Client: A phenylalanine stands in a loop of my target, a DUF4440 domain-containing protein from Gammaproteobacteria, and my 67-residue minibinder is modelled against it.

Target: MHTSLKKKLVELELYLLKADVRVSVQDLDQLIHDDFLEFGGSGISFGKKEVLKQLPREKCPEFSATAFELRHLSCDVAQLVYRATMKKPGEFITRYSLRSSLWRKSQGRWQMIFHQGTPCEPF

Starting binder: GREELERLYMEIARGKLNPKDYEIWLKYFLQYVDSYMDVYRARGYGEDDAAAKAVPRAYADAMKALQ

Predicted structure:
């Protein structure tokens, strides 16, 4: 059960990092909960409306994500934590962060309800 | 402050590097300063304390990137 759910949520998390998904309002709408909240690494916060508006208009960074761990918080709420790298369009350096996502299950469907990236030392 | 520290380290680098290498170093340096400022702010440092850590580290990492 845990291994199966971890694989599923990791696949959904990685799917949201793909450039073709990030320009698709339909895909974003299906995977992101209406009450979604994100705390960005610069200290800004934003919700689902901002995601659906801004991601399709942005050039997608180069992402990698590793060291996933799943924490079961309830039968319908799970937390993914992991390490990420990001190379912004036009930059020479790689930026490092620790990431946390909360996923919530409703009517058989998992949606991301929270995301936070915390800048960190290179790993 | 951050701006004053950046200028100091830019002067040091300009004295050590030929003009071509300095321009490459400067691009890395400014990006590393921005990145490390975010890291030190996330650790709870105020602006001046974060800059005191970020700027010297960015100087060193930009010198390494030049090699």
């Amino acid at each position: 059960m845990h291994t199966s759910l971890k694989k599923k949520l990791v696949e959904l998390e990685l799917y949201l990092l793909k450039a073709d998904v990030r320009v698709s309002v339909q895909d974003l709408d299906q995977l992101i909960h209406d009450d979604f909240l994100e705390f960005g690494g610069s200290g800004i916060s934003f919700g689902k409306k901002e995601v659906l508006k801004q991601l399709p208009r942005e050039k997608c960074p180069e992402f990698s994500a590793t060291a996933f761990e799943l924490r079961h918080l309830s039968c319908d709420v799970a937390q993914l934590v992991y390490r990420a790298t990001m190379k912004k369009p036009g930059e020479f350096i790689t930026r490092y962060s620790l990431r946390s996502s909360l996923w919530r299950k409703s009517q058989g469907r998992w949606q991301m309800i929270f995301h936070q990236g915390t800048p960190c030392e290179p790993f | 402050g951050r701006e004053e520290l950046e200028r100091l380290y830019m002067e040091i680098a300009r004295g050590k590097l030929n003009p071509k290498d300095y321009e490459i170093w400067l691009k890395y340096f400014l990006q590393y300063v921005d990145s490390y400022m975010d890291v030190y702010r996330a650790r709870g440092y105020g602006e001046d304390d974060a800059a005191a850590k970020a700027v010297p580290r960015a100087y060193a990492d930009a010198m390494k990137a030049l090699q």

Consultant: That is the target's F92. All the structures and binding outcomes we discuss come from computation, and none is a measurement. The binder's helix 2 runs past the target's E91, F92 and I93, across R95 and P119 on strands, and on to C120 and E121 in another loop. Helix 3 also reaches E121. We compare each mutant with the template, meaning the best design so far.

Client: Is the D34Y mutant predicted to bind less well than the starting design?

Consultant: Yes, far weaker binding is predicted. The binder's D34, on helix 2, forms a salt bridge with the target's R95. Tyrosine replaces that negative charge with a bulky neutral ring, and no reliable complex emerges. Either the lost charge or the added size could be responsible.

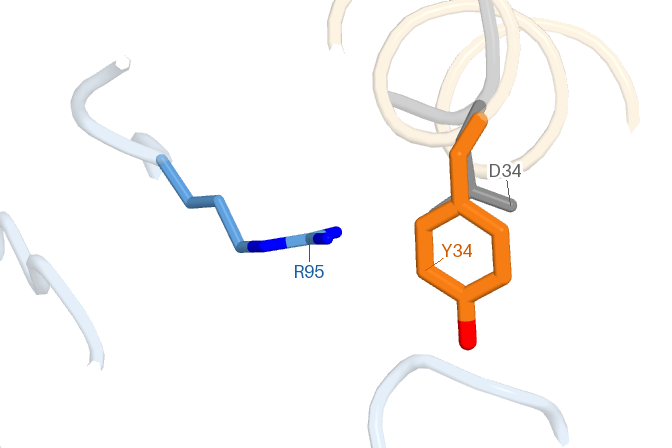
D34Y beside the target's R95, with the old side chain in gray, the new one in orange and the target in blue. Each close-up shows one of several predicted models, with close polar atoms joined by dashes; the description keeps to bonds found in a majority of the models.

Client: Should I prioritize R57N when choosing which binders to make?

Consultant: No, deprioritize it; predicted binding falls. R57 reaches from helix 3 to form a salt bridge with the target's E121. Asparagine makes no lasting contact with the target, probably because it is both short and uncharged.

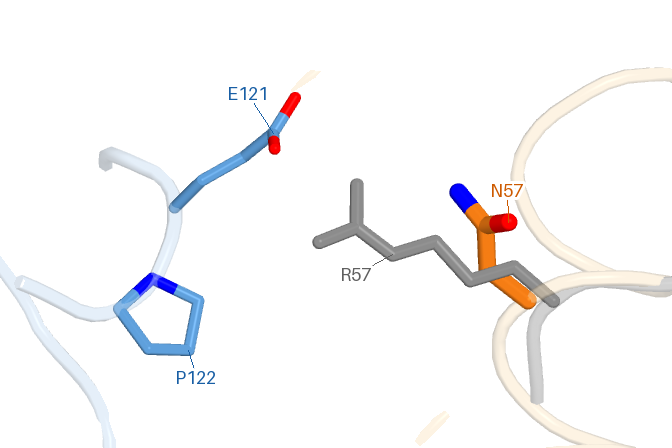
R57N with the target's E121 and P122.

Client: Is predicted binding better after Y32F, or not?

Consultant: Not better; it is predicted to be about the same, so the template keeps Y32. Both rings rest against the target's I93 from helix 2, which suggests that the tyrosine hydroxyl adds little to this hydrophobic contact.

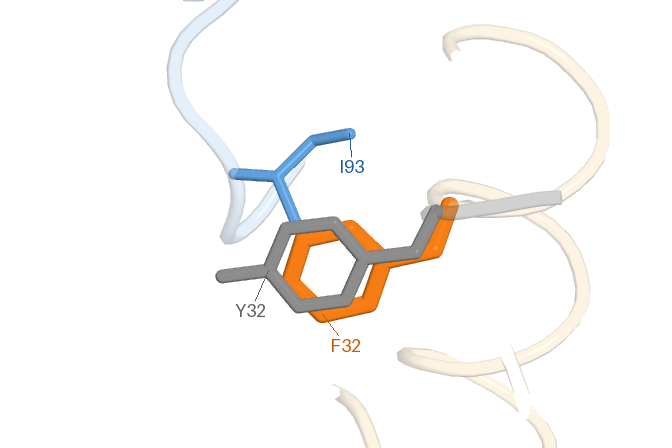
Y32F next to the target's I93.

Client: Is R57Q expected to bind less well than the template?

Consultant: Yes, much weaker binding is expected. Glutamine is longer than asparagine but equally unable to form a salt bridge with the target's E121, and the binder cannot be placed with confidence. Both results point to a need for arginine's charge or reach, though the contacts don't explain why glutamine fares worse.

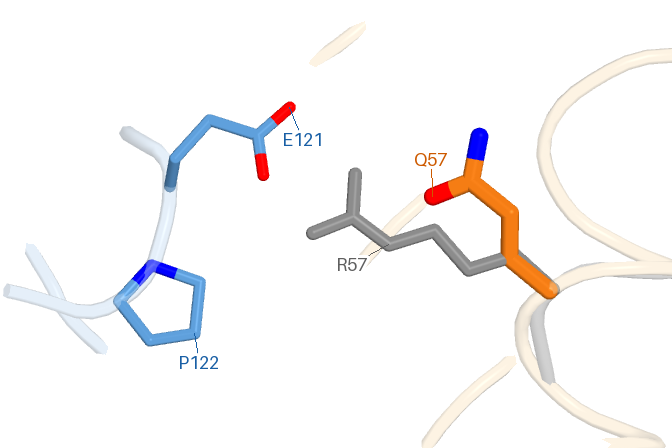
R57Q laid onto the template's pose, near the target's E121 and P122.

Client: Does Y28M with R43T deserve priority?

Consultant: No; computed binding falls sharply. On helix 2, Y28 lies against the target's F92 and I93, while R43 leans on E121 and pairs with its charge. The mutant gives up an aromatic ring and a positive charge together and has no convincing bound arrangement. I can't divide the blame between them.

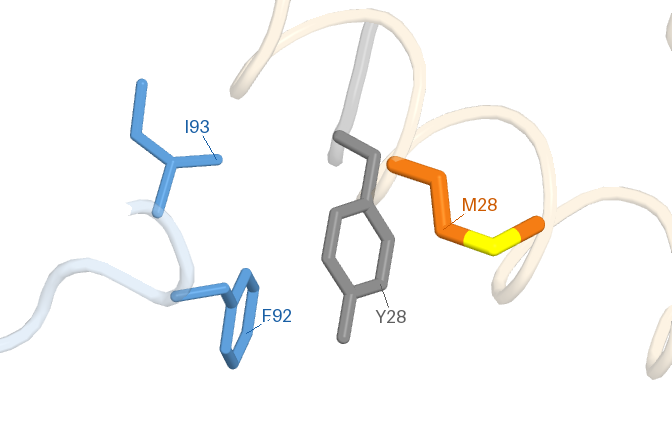
Y28M overlaid on the template's pose, with the target's F92 and I93.

Client: Is modelled binding better after Q31H?

Consultant: No, it is predicted to be far worse. Q31, in helix 2, nestles against the target's E91 and I93 and hydrogen-bonds to the backbone of F92 and I93. With histidine the docking becomes uncertain. Backbone hydrogen bonds demand precise geometry, which a rigid ring probably cannot supply here.

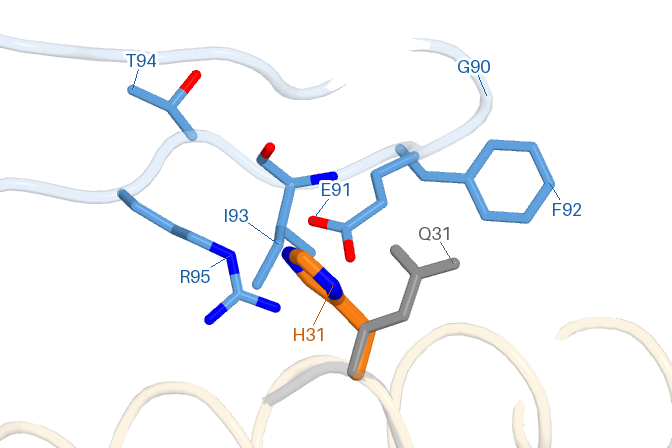
Q31H on the template's pose, along the target's G90 to R95.

Client: Is weaker binding predicted for Y40K?

Consultant: Yes, far weaker binding is predicted, with no dependable placement on the target. Y40 only grazes the target's E121, so its contacts don't explain the loss. The ring may help hold helix 2 within the binder's own fold, but that is a guess.

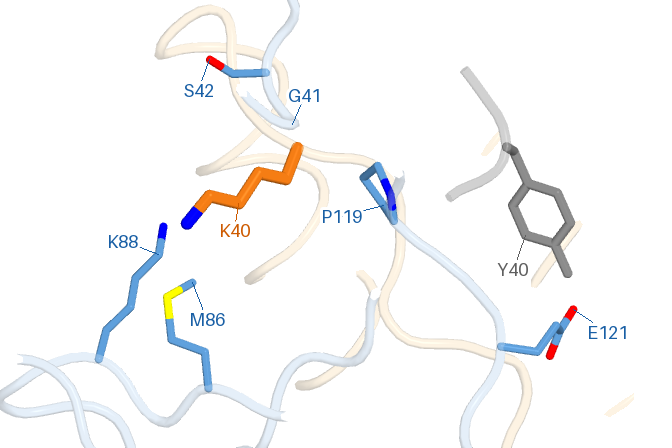
Y40K on the template's pose, with target residues including G41, S42, P119 and E121.

Client: Should I prioritize Q31Y?

Consultant: No, deprioritize it; modelled binding drops steeply, and the complex is no longer well defined. Tyrosine can form hydrogen bonds, but its hydroxyl sits at the far end of a large ring. Like histidine, it seems a poor shape for meeting the backbone of the target's F92 and I93 as glutamine does.

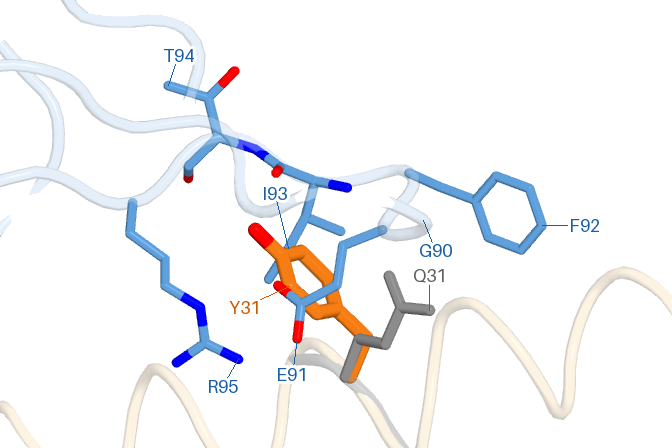
Q31Y superimposed on the template's pose, beside the target's G90 to R95.

Client: Is computed binding better after R43N, or not?

Consultant: Not. The prediction is much worse. Asparagine lacks the length and charge with which R43 engages the target's E121, and no trustworthy pose remains. That contact may matter in this template, or asparagine, which tends to be unfavorable in helices, may unsettle helix 2.

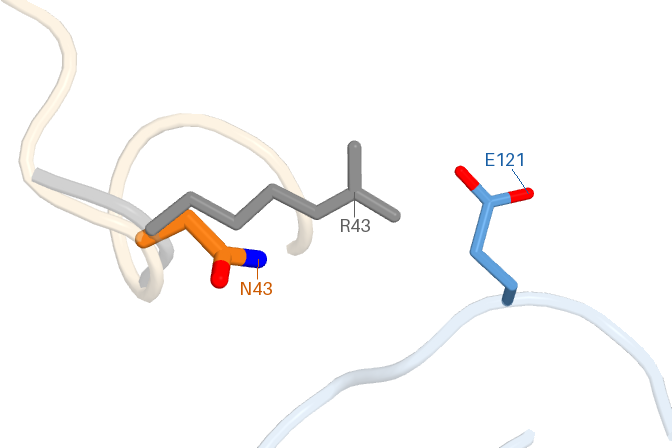
R43N laid onto the template's pose, opposite the target's E121.

Client: Is S35Y expected to bind less well than the template?

Consultant: No; better binding is expected, and this mutant becomes the template. The small S35, in helix 2, touches only the target's R95. Tyrosine lies against I93, R95 and P122 and hydrogen-bonds to the backbone of C120. It appears to fill space that serine leaves empty, joining the two stretches of the site with a broad ring and a polar tip. The binder's R57 also settles against the target's E121.

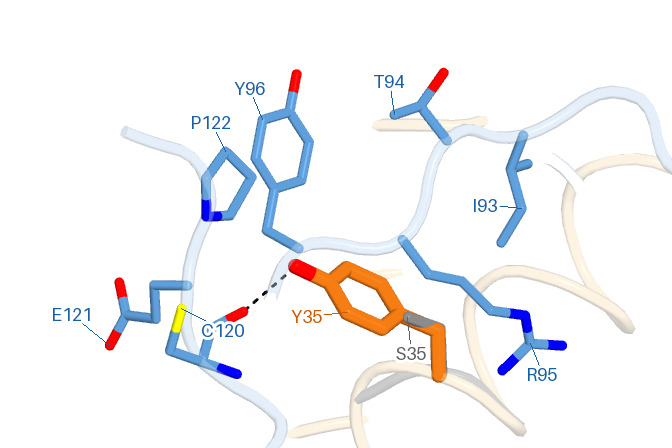
S35Y among the target's I93, R95, Y96, C120 and P122.

Client: Should Q31E be high on my list?

Consultant: Yes, prioritize it; predicted binding rises, and E31 joins Y35 in the template. With Y35 present, Q31 hydrogen-bonds to the target's backbone only at F92. Glutamate bonds to both F92 and I93 and adds packing against F92. It has glutamine's length, and its two accepting oxygens plausibly suit the loop's backbone amides well enough to offset the like charge of the target's nearby E91. Elsewhere, the binder's K27 gains a hydrogen bond to the backbone of the target's G90, while R57 loses its packing against E121 but keeps the salt bridge.

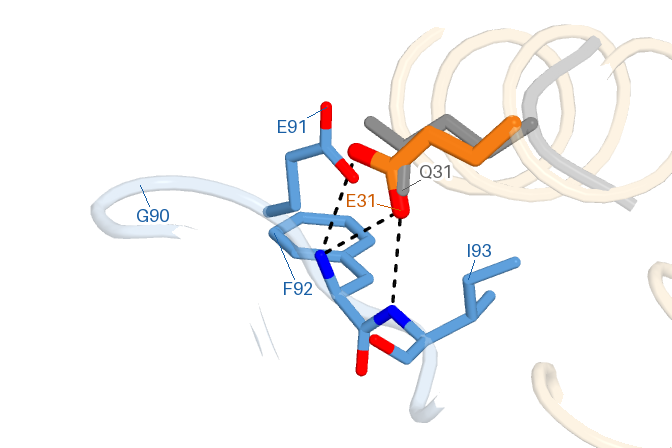
Q31E with the target's G90, E91, F92 and I93.

Client: Is predicted binding better after K27W and Y40N together?

Consultant: No, it is computed to be far worse, with no credible docking. K27, on helix 2, lies along the target's F92 and bonds to the G90 backbone, a combination that bulky tryptophan may not manage. Y40 hardly meets the target's E121, yet replacing it alone with lysine is damaging too. Either substitution could account for this.

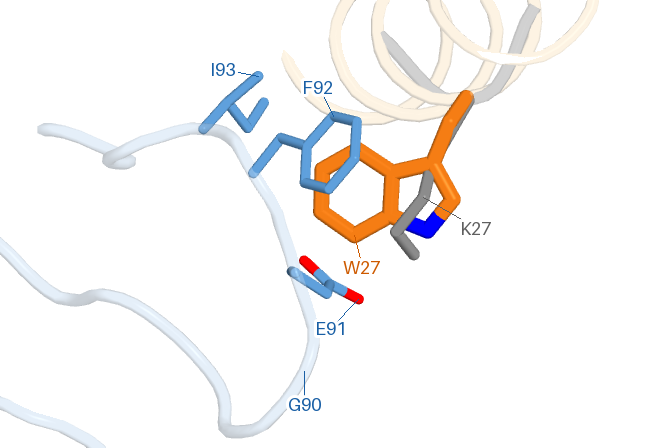
K27W on the template's pose, near the target's G90 to I93.

Client: Is weaker binding expected from E31D with A42L?

Consultant: Yes, much weaker binding is expected, and the binder's position becomes unclear. Aspartate keeps E31's charge but is a carbon shorter, so it may fall short of the target's F92 and I93 backbone. A42, on helix 2, just brushes the target's T118 and P119, where leucine might crowd. The pair doesn't separate these possibilities.

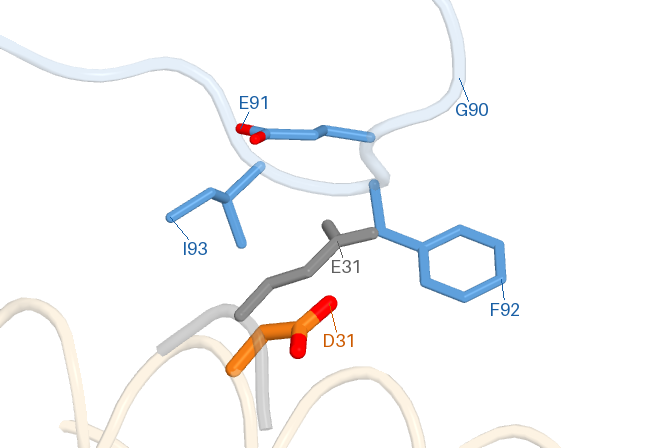
E31D beside the target's G90 to I93.

Client: Should I prioritize Y28V with R57P?

Consultant: No; predicted binding falls a long way, leaving no reliable complex. Valine offers the target's F92 and I93 much less surface than Y28 does. Proline cannot keep R57's salt bridge to the target's E121 and may distort helix 3. Both are plausible causes.

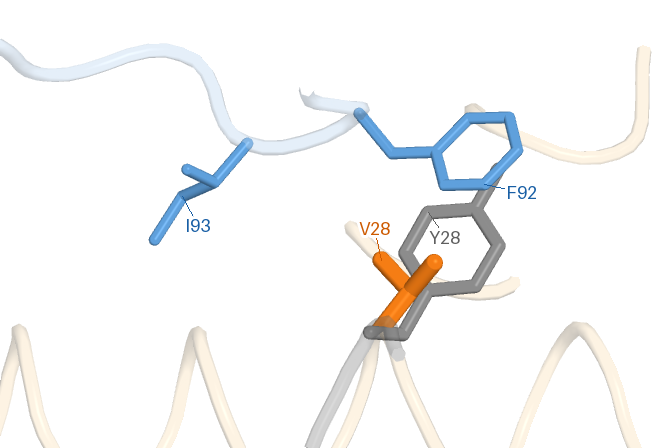
Y28V with the target's F92 and I93.

Client: Is predicted binding better after D34E, or not?

Consultant: Not. It's modelled as worse. In this template D34 makes only glancing contact with the target's R95, and the longer glutamate does no more. The binder's R57 even regains its packing against the target's E121, so the contacts don't account for the decline. Keeping the charge at position 34 is evidently not enough.

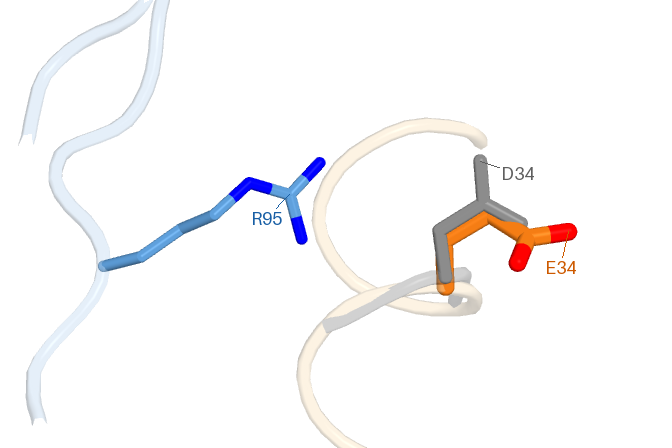
D34E near the target's R95.

Client: Is K27F predicted to bind less well than the template?

Consultant: Yes, far weaker binding is predicted, without a well-defined pose. Lysine lays its hydrocarbon stem against the target's F92 and offers its amine to the G90 backbone. Phenylalanine cannot make that hydrogen bond, so a flexible chain with a polar end seems to suit this spot better than a ring.

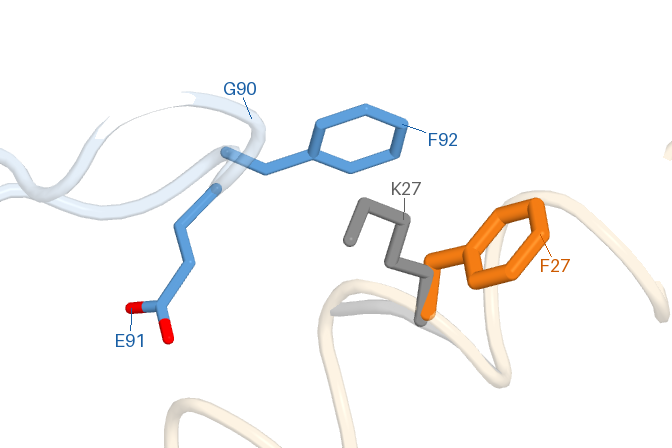
K27F overlaid on the template's pose, with the target's G90, E91 and F92.

Client: Is I24V one to prioritize?

Consultant: No particular reason; predicted binding is essentially unchanged, and the template keeps I24. Either side chain only skims the target's F92 from helix 2, so trimming one carbon at this fringe probably costs little.

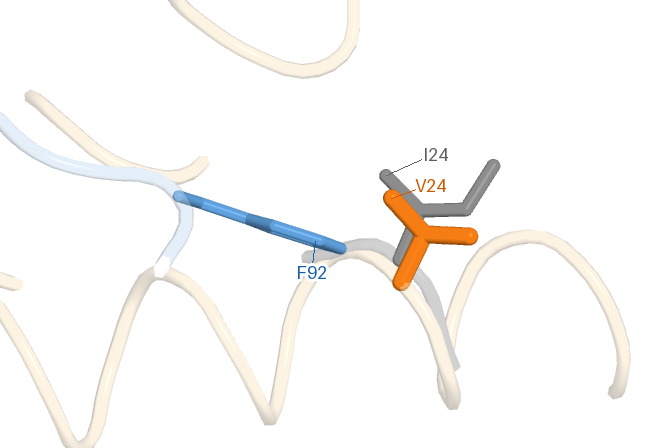
I24V near the target's F92.

Client: Is modelled binding better after Y28E?

Consultant: No, it is expected to be far worse, and the mutant finds no convincing fit. Y28 covers the target's hydrophobic F92 and I93, where glutamate would bring a charge that is costly to bury. This substitution stands alone, so it supports a need for the ring more directly than the double mutants do.

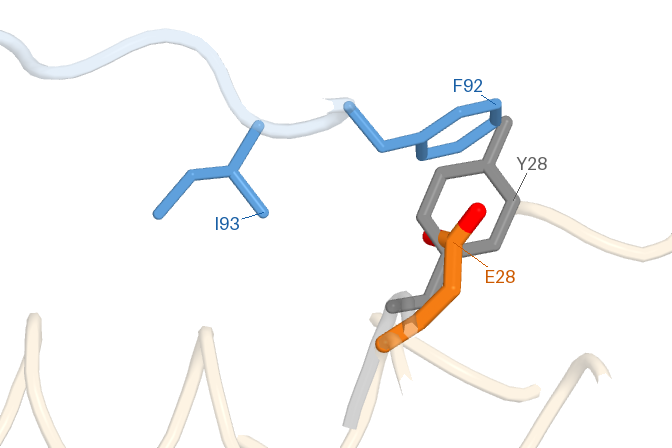
Y28E on the template's pose, facing the target's F92 and I93.

Client: Is Y32F with R43Q expected to bind less well than the template?

Consultant: No; better binding is expected, and both substitutions enter the template. F32 rests on the target's I93 as tyrosine does. Q43 gives up the salt bridge and scarcely reaches the target's E121, while the binder's D34 recovers its salt bridge with R95, which may compensate. Y32F alone is neutral in the starting design, but the background now differs, so neither substitution gets sole credit. The contrast with R43N might reflect glutamine's greater ease in a helix, or the support of Y35 and E31.

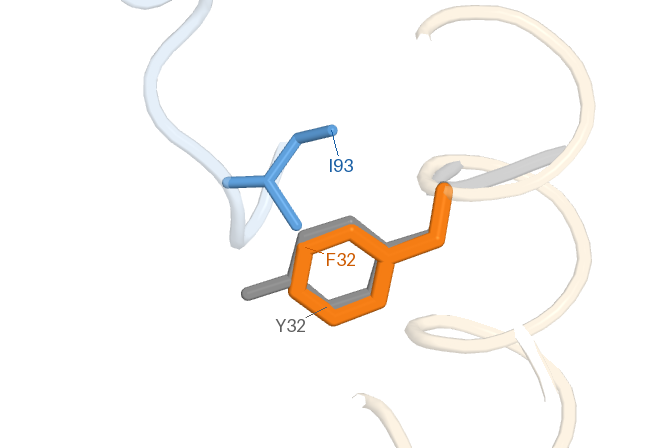
Y32F against the target's I93.

Client: Which design comes out best overall?

Consultant: The one carrying Q31E, Y32F, S35Y and R43Q. It is predicted to bind far better than the start, with a confidently modelled interface.

Its sequence: GREELERLYMEIARGKLNPKDYEIWLKYFLEFVDYYMDVYRAQGYGEDDAAAKAVPRAYADAMKALQ

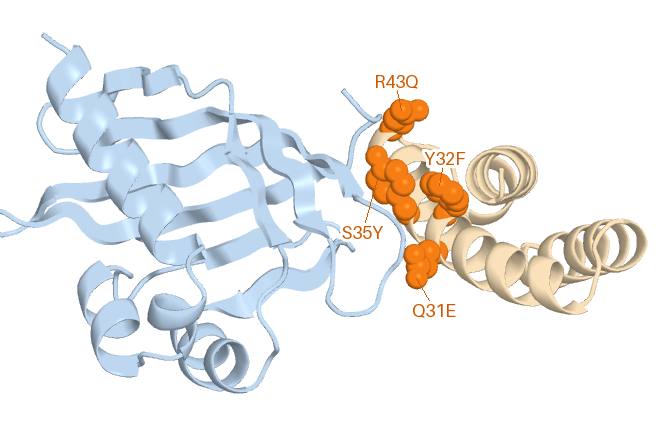
The whole final complex, with the target in pale blue, the binder in pale orange and the side chains that differ from the start as orange spheres.

Client: What does this target want from a binder?

Consultant: The predictions favor a helix that covers the target's F92 and I93 while hydrogen-bonding to the backbone around them. On the binder, that means aromatic rings at 28 and 32, lysine at 27 and glutamate at 31. Tyrosine at 35 spans the site, touching the target's I93, R95, Y96 and P122 in the final design and bonding to the C120 backbone. Beside it, the binder's D38 and V39 lie against the target's P119, though neither is varied here.

They also favor two charge pairs, binder D34 with target R95 and binder R57 with target E121, whereas position 43 can do without its charge as glutamine in the final setting. They argue against rings at 27, 31 or 34, a longer acid at 34, an acid at 28, asparagine at 43 and neutral amides at 57. They favor keeping Y40 as well, however little of the target it touches.